The target is a protein from Amphibacillus marinus assigned to glycosyl hydrolase family 28, and the sequence used here may be a single domain of it.

Target sequence: MLAPQFFVRLGNRGRGQDHPKPGSIRDIQISNIQASGAILPCIISGIRDKKIDHVTVKDLNIRYTGGGMDTVINTKIPDLPADYPEAVMFGRWLPSYGLFCRHISSLVLANINIWLDGDDPREAIELTDINHLSQHAIRINARS

The site of interest lies mostly near the target's N-terminus. It includes the strand from Phe6 to Gly11, a largely extended stretch from Ser24 to Ser36, and the long loop that joins them, rich in glycine and polar residues. The binder is a 64-residue minibinder.

Starting binder sequence: MKKIIKIEAEDNTIFVTFSDGTEDVVSVLPSENNIPKVRLTPEDGDEIVPISARFGNKLTKKID

The predicted pose of the binder on its target:
Amino acid sequence: MLAPQFFVRLGNRGRGQDHPKPGSIRDIQISNIQASGAILPCIISGIRDKKIDHVTVKDLNIRYTGGGMDTVINTKIPDLPADYPEAVMFGRWLPSYGLFCRHISSLVLANINIWLDGDDPREAIELTDINHLSQHAIRINARS
Amino acid sequence: MKKIIKIEAEDNTIFVTFSDGTEDVVSVLPSENNIPKVRLTPEDGDEIVPISARFGNKLTKKID
């Protein structure tokens, strides 16, 4: 089983409740990541109805193998708010090969270095539904 | 809104348990040359220790 170098999910699971209310996860800081041979993108995903707040990712250095193809890449990834949070819950062929972030109110990315060692038509980073984004020193080192 | 009632770190995963018994996660795999640092600060100010590749120890903090 392949796993992302990091995976953060906030959903809204109920234990049979008719109208479950989401919880909150916030003030997340992830740093000092170094990996090679990575296959799945790192994931930070809230849901449409409840965003993760105050997320910082810094000092990230990951080399990805690539291998995505236009024919297998999923461009519509549902939030799955009721699903158990498993790192592979969103499938293998996400819209980005390196970092997939969505439904976040405040996101800081600092000193992010991503290498692509193989062919892949996807962008390194996919950011969706981010209210406030701060980016510093983002380096994508693909073959071209 | 559900409240966080427990935060546990086991292996590479921090489990956040809510008042209805459901969970969400922060999972960070081992780094090659560094120890990843992961911090989760709930509204009550709790802090979670860094996750490392040699998690054999369980960290549990109950809230409320």

Everything said here about structures and binding comes from computational prediction rather than measurement. Each round mutates the parent, meaning the best design so far, and compares the result with it. Mutations always refer to the binder.

## Round 1: K37I

K37I makes the design less likely to bind, by the model, and is dropped. It exchanges a flexible, charged side chain in the binder's fourth strand for a branched hydrophobic one. Neither version can be placed reliably on the target, so there are no contacts to explain the difference.

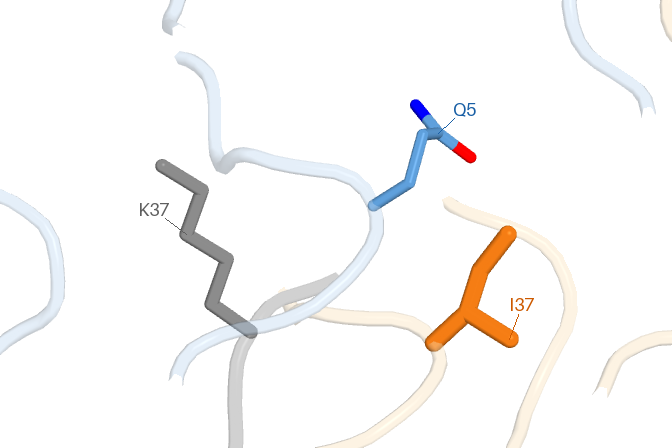
K37I near target Gln5, with the old binder laid onto the new pose; the old side chain is gray, the new one orange and the target's residues blue. The close-ups each come from a single predicted structure, whose polar contacts are dashed; a bond that most other predictions lack is treated as absent in the text.

## Round 2: D24L

With D24L, predicted affinity rises, and the variant becomes the parent. The model had no dependable placement for the starting binder, but now puts Leu24, in the third strand, against target Ile28. Burying an aspartate beside a hydrophobic residue means stripping water from a charge with little in return. Leucine probably removes that penalty while supplying a matching nonpolar surface.

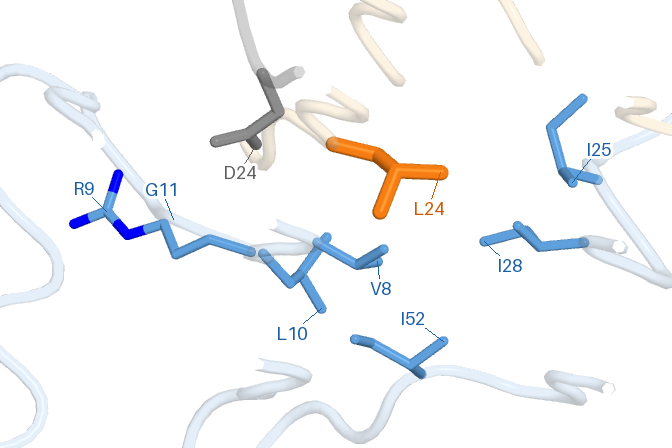
D24L among target residues including Val8, Leu10, Ile25 and Ile28.

## Round 3: T17D

T17D leaves the modelled interaction about as strong as before, so the parent stays. In the binder's second strand, Thr17 only grazes target Arg15, whereas aspartate forms a salt bridge with it. Meanwhile binder Glu23 gives up its own bridge to Arg15 and pairs with target Arg9. Rearranging charge pairs in this way may be worth little, since water competes well for them.

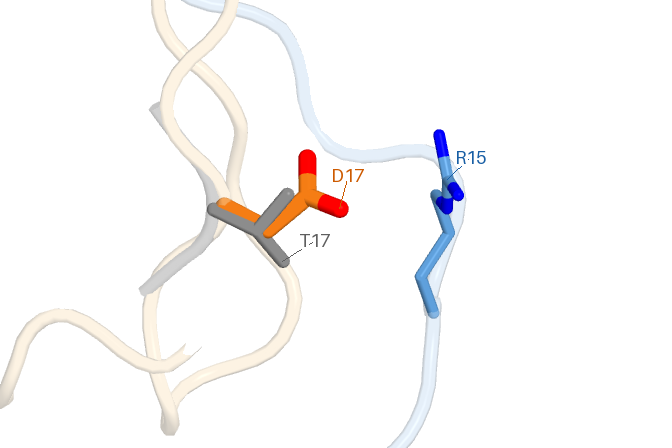
T17D beside target Arg15.

## Round 4: V25D/E32S

V25D/E32S is predicted to destabilize the complex severely and is discarded. In the parent, third-strand Val25 rests against target Phe7 and Pro85 and shares a backbone hydrogen bond with Arg9. Binder Glu32, in a loop, pairs with the backbone of target Gln34, contacts Ala35 and hydrogen-bonds to Ser36.

The variant has no reliable placement at all. Aspartate is a poor strand former and a poor partner for nonpolar rings, while serine lacks glutamate's reach. Either change, or both, could be responsible.

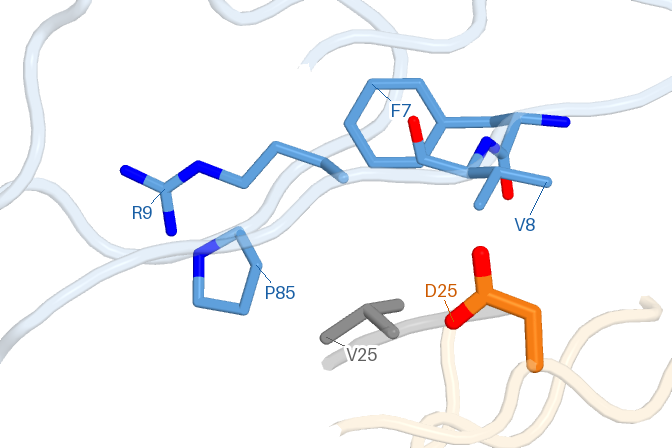
V25D with target Phe7, Val8, Arg9 and Pro85, the variant laid onto the parent's pose.

## Round 5: R39V

Predicted affinity hardly moves with R39V, which is not kept. Both residues make the same backbone hydrogen bond from the binder's fourth strand to target Gln29, suggesting that the main chain does the work here. Binder Thr41 and Pro42 lose contacts with target Arg26, and binder Glu23 loses its bridge to Arg15, at no evident cost.

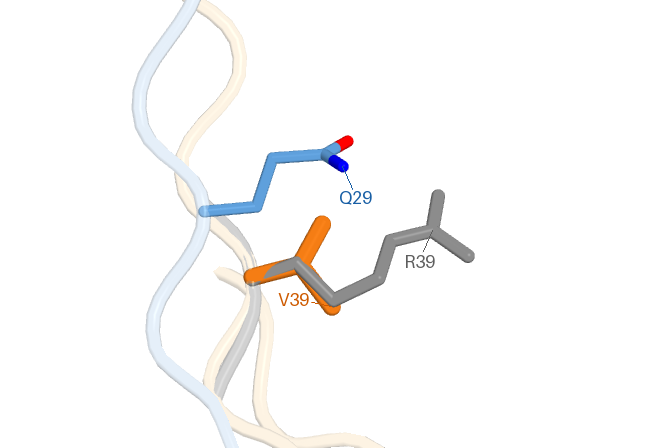
R39V next to target Gln29.

## Round 6: S19L/V26I

The modelled interaction gets stronger with S19L/V26I, and both mutations are carried forward. Binder loop position 19 only brushes target Gly16 and Gln17, whether it is serine or leucine. Third-strand position 26 keeps its contacts with target Val8 and Ile28, where isoleucine's extra carbon may fill the space better.

Nearby, binder Phe18 shifts from target Ile25 to Leu10, and binder Lys2 gains hydrogen bonds to target Lys51 and Asp53. Because the mutations arrive together, neither can be given the credit.

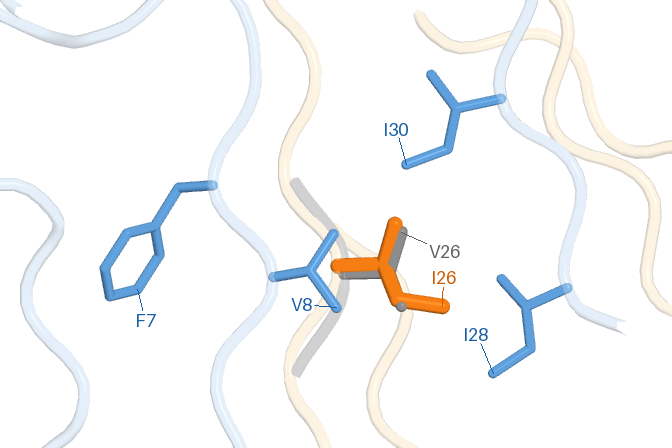
V26I with target Phe7, Val8, Ile28 and Ile30.

## Round 7: I4K

I4K is predicted to stabilize the complex and joins the parent. Ile4, in a loop near the binder's N-terminus, lies against target Gly23, Ser24 and Ile25, with a backbone hydrogen bond to Gly23. Lys4 retains only a contact with Gly23, but binder Ile5 leaves target Gln17 and takes over the packing along that stretch. The new Lys2 hydrogen bonds disappear.

The benefit may therefore come from a repositioned segment more than from the lysine itself. It always pays to inspect a mutation's neighbours.

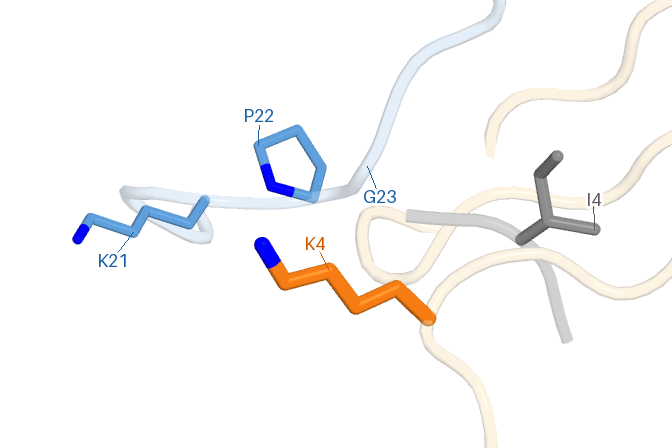
I4K beside target Lys21, Pro22 and Gly23, the old binder laid onto the new pose.

## Round 8: L19H

Predicted affinity falls with L19H, so leucine stays. In the current parent, loop residue Leu19 sits against target His19 and Pro22 and makes a backbone hydrogen bond with Pro22. Histidine manages only glancing contact with target Gly16, Gln17 and Pro22, and binder Phe18 and Asp20 also lose hold of that proline. The more polar, flatter side chain seems less able to seat this loop against the proline ring.

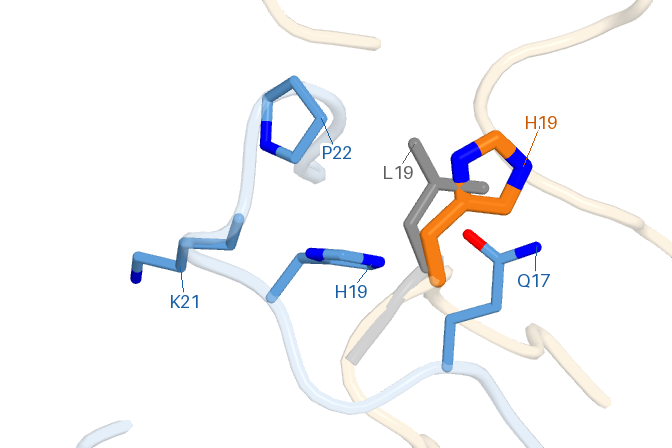
L19H with target Gln17, His19, Lys21 and Pro22.

## Round 9: E43S

By the model, E43S is about as likely to bind as the parent, and it is set aside. Serine at this fourth-strand position preserves the hydrogen bonding to target Ser24, including the backbone pairing, but loses glutamate's packing against Gly23 and Ser24. Binder Leu24 picks up target Ile25. The retained hydrogen bonds may matter more than side-chain length.

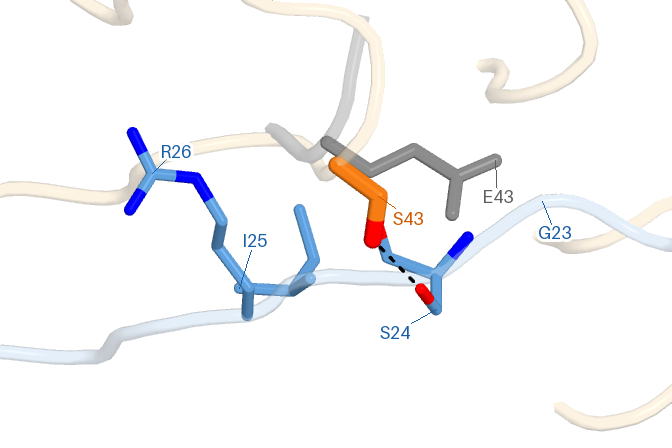
E43S alongside target Gly23, Ser24, Ile25 and Arg26.

## Round 10: K37R/L40Y

K37R/L40Y makes the modelled interaction much weaker, and neither mutation is retained. Both sit in the binder's fourth strand. Arg37 keeps the positive charge and the backbone hydrogen bond to target Ser31. At position 40, leucine's contact with target Ile28 gives way to a tyrosine contact with Ile25, and binder Lys4 and Ile5 lose packing around target Gly23.

A plausible reading is that tyrosine is too bulky for leucine's place, although a contribution from K37R cannot be excluded.

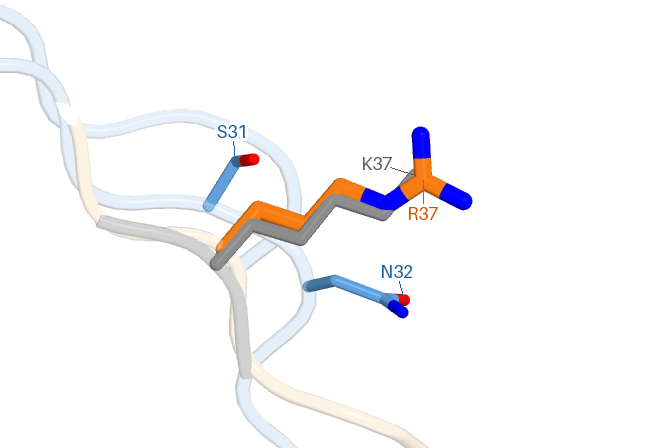
K37R near target Ser31 and Asn32.

## Round 11: E23D

E23D has no appreciable effect on predicted affinity, and the parent keeps glutamate. Either acid, in the binder's third strand, makes a backbone hydrogen bond with target Gly11 and a salt bridge with Arg13. The long arginine side chain can presumably accommodate a partner one carbon shorter.

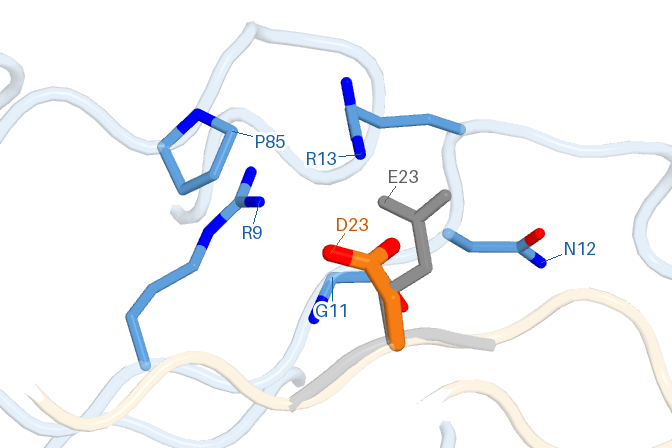
E23D with target residues including Arg9, Gly11 and Arg13.

## Round 12: S27H

S27H is predicted neither to stabilize nor to destabilize the complex, and is left behind. This third-strand position keeps its backbone hydrogen bond to target Phe7, and histidine adds packing against that residue. However, binder Val25 loses its own contact with Phe7, so one interaction appears simply to replace another.

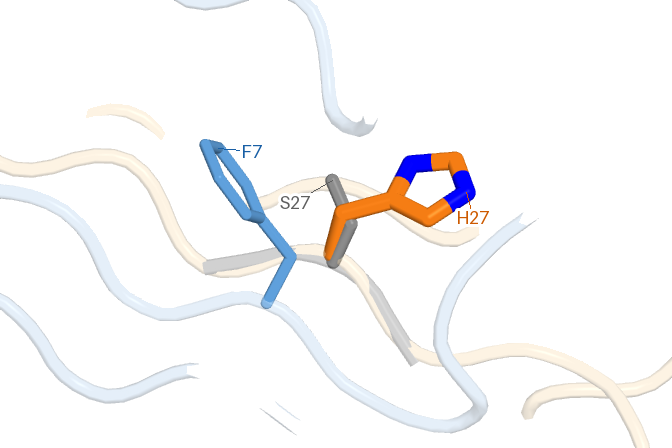
S27H beside target Phe7.

## Round 13: T17D/P42L

The T17D/P42L variant is more likely to bind, by the model, and becomes the parent. Second-strand position 17 has no consistent target contact before or after. Fourth-strand position 42 touches target Ile25 as either proline or leucine. Elsewhere, binder Leu24 gains target Ile25, binder Val28 gains Phe6, and binder Glu43 forms a salt bridge with Arg26, while Lys4 and Ile5 lose contacts around target Gly23.

Proline restricts the backbone and lacks an amide hydrogen, so leucine may permit a more regular strand. The neutral result for T17D in round 3 also points toward P42L, but that was a different parent, and the attribution remains an inference.

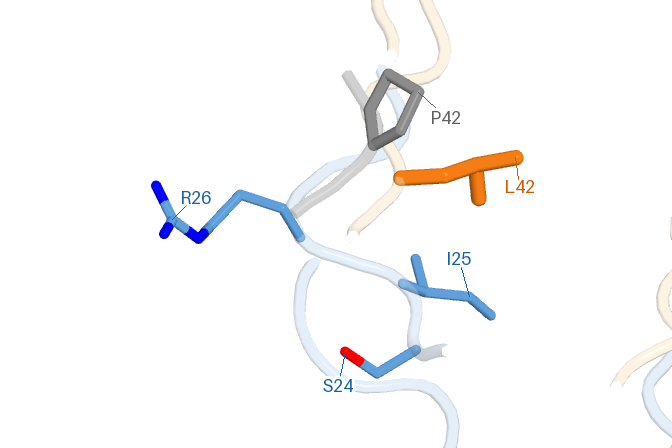
P42L with target Ser24, Ile25 and Arg26.

## Round 14: V28L/S52A

Predicted affinity falls sharply with V28L/S52A, and the pair is rejected. In the parent, third-strand Val28 lies against target Phe6, while fifth-strand Ser52 has no lasting contact with the target. The variant can no longer be positioned with confidence. Leucine may fit poorly where the compact valine sits, or losing the serine hydroxyl may disturb the binder's own fold. This round cannot separate the two.

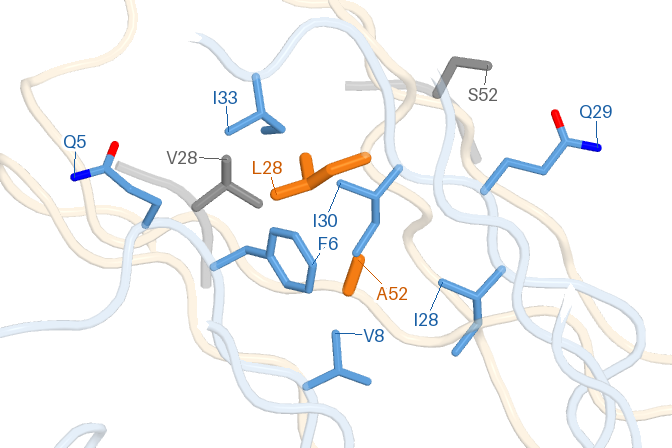
V28L/S52A with target residues including Phe6, Val8, Ile30 and Ile33, the variant laid onto the parent's pose.

## Round 15: S31T/N33L

S31T/N33L is predicted to destabilize the complex, so the parent stands. Binder loop residue Ser31 hydrogen-bonds to the backbone of target Asn32 and Gln34, whereas threonine merely skims Gln5 and Gln34. Leu33 contacts Gln34 more fully than asparagine does, but binder Glu32, between the mutations, loses hydrogen bonds to the backbone of target Gln34 and Ser36, along with its Ala35 contact. The added packing apparently fails to repay a disrupted polar network.

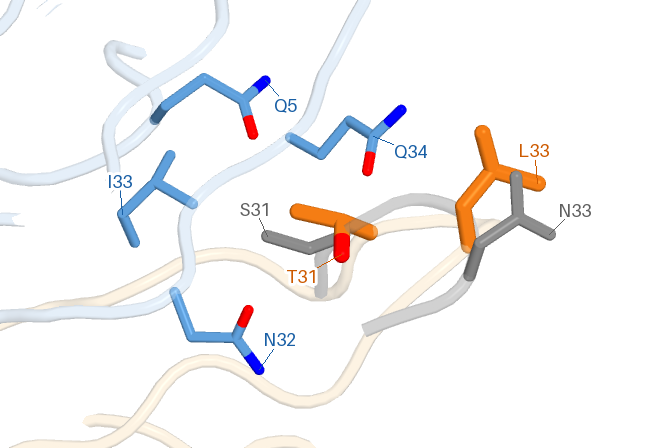
S31T/N33L near target Gln5, Asn32, Ile33 and Gln34.

## Round 16: K4V/L29E

With K4V/L29E, the modelled interaction gets weaker, and neither loop mutation is adopted. Lys4 has no persistent target contact in this parent, while Val4 makes backbone hydrogen bonds with target Lys21 and Gly23. At the same time, binder Phe18 leaves target Gly23, Ser24 and Ile25 for Leu10.

Glu29 keeps leucine's contacts with target Ala3 and Gln5 but loses Pro4. The cost could lie in putting a charge beside this largely nonpolar segment, in displacing Phe18, or in both.

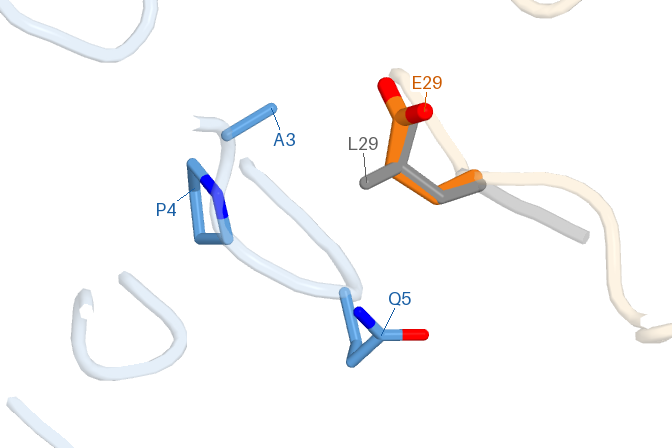
L29E beside target Ala3, Pro4 and Gln5.

## Round 17: K4V/N33L

K4V/N33L leaves the design far less likely to bind, by the model, and is discarded. Both loop positions gain contacts: Val4 settles along target Gly23, Ser24 and Ile25 with a backbone hydrogen bond to Gly23, and Leu33 closes in on target Gln34. Yet binder Phe18 loses Gly23 and Ser24, and binder Leu19 loses target His19.

As in round 16, the binder's N-terminus may be competing with Phe18 for the same surface. Neither mutation is tested alone, and the contacts do not clearly explain the size of the drop.

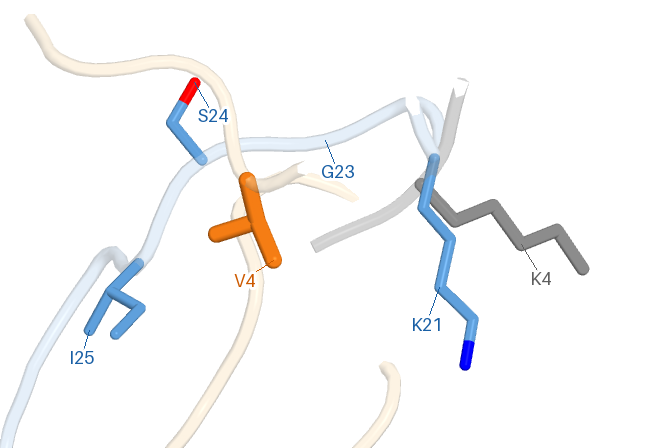
K4V with target Lys21, Gly23, Ser24 and Ile25, the old binder laid onto the new pose.

## The resulting design

The best design is the parent from round 13, carrying I4K/T17D/S19L/D24L/V26I/P42L. Its predicted affinity is far above that of the starting binder, and its interface is modelled with confidence.

Final binder sequence: MKKKIKIEAEDNTIFVDFLDGTELVISVLPSENNIPKVRLTLEDGDEIVPISARFGNKLTKKID

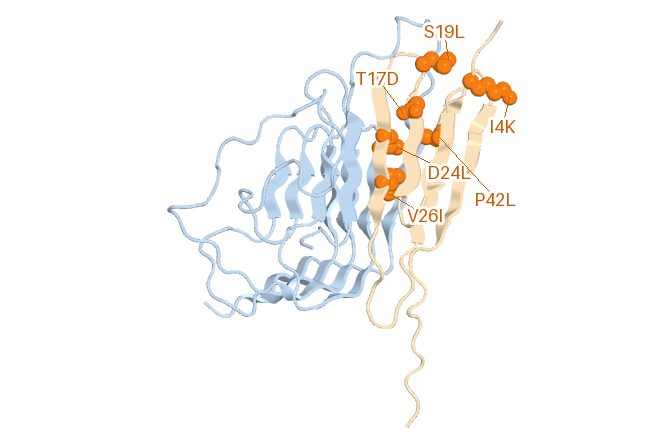
The whole final complex, with the target pale blue, the binder pale orange and the side chains that differ from the start as orange spheres.

## What this target wants

The predictions favor a binder that pairs backbone to backbone with both target strands. The binder's third strand follows target Phe7 to Gly11, and its fourth follows Ser24 to Ser31. Binder positions 23, 27, 39 and 43 tolerate the substitutions tried, all of which preserve this pairing.

The favored hydrophobic face has leucines at binder positions 24, 40 and 42, isoleucine at 26 and valine at 28, together covering target Phe6, Val8, Ile25 and Ile28. Binder Phe18, Leu19, Val25 and Leu29 extend the nonpolar contact, the last three against target prolines. At the margins, the model favors hydrogen-bonding side chains at binder Ser31 and Glu32. It also places binder Asp20, Glu23, Glu43 and Asp46 opposite target Lys50, Arg13, Arg26 and Lys21, respectively, though no round isolates a gain from a salt bridge.

The predictions argue against aspartate at binder position 24 and histidine at 19, and prefer lysine to isoleucine at 4. Paired mutations suggest, less firmly, avoiding acids at 25 and 29, larger side chains at 28 and 40, proline at 42, valine at 4, and changes to the loop from 31 to 33. An added contact is no guarantee of higher predicted affinity, particularly when it displaces one that the interface already makes.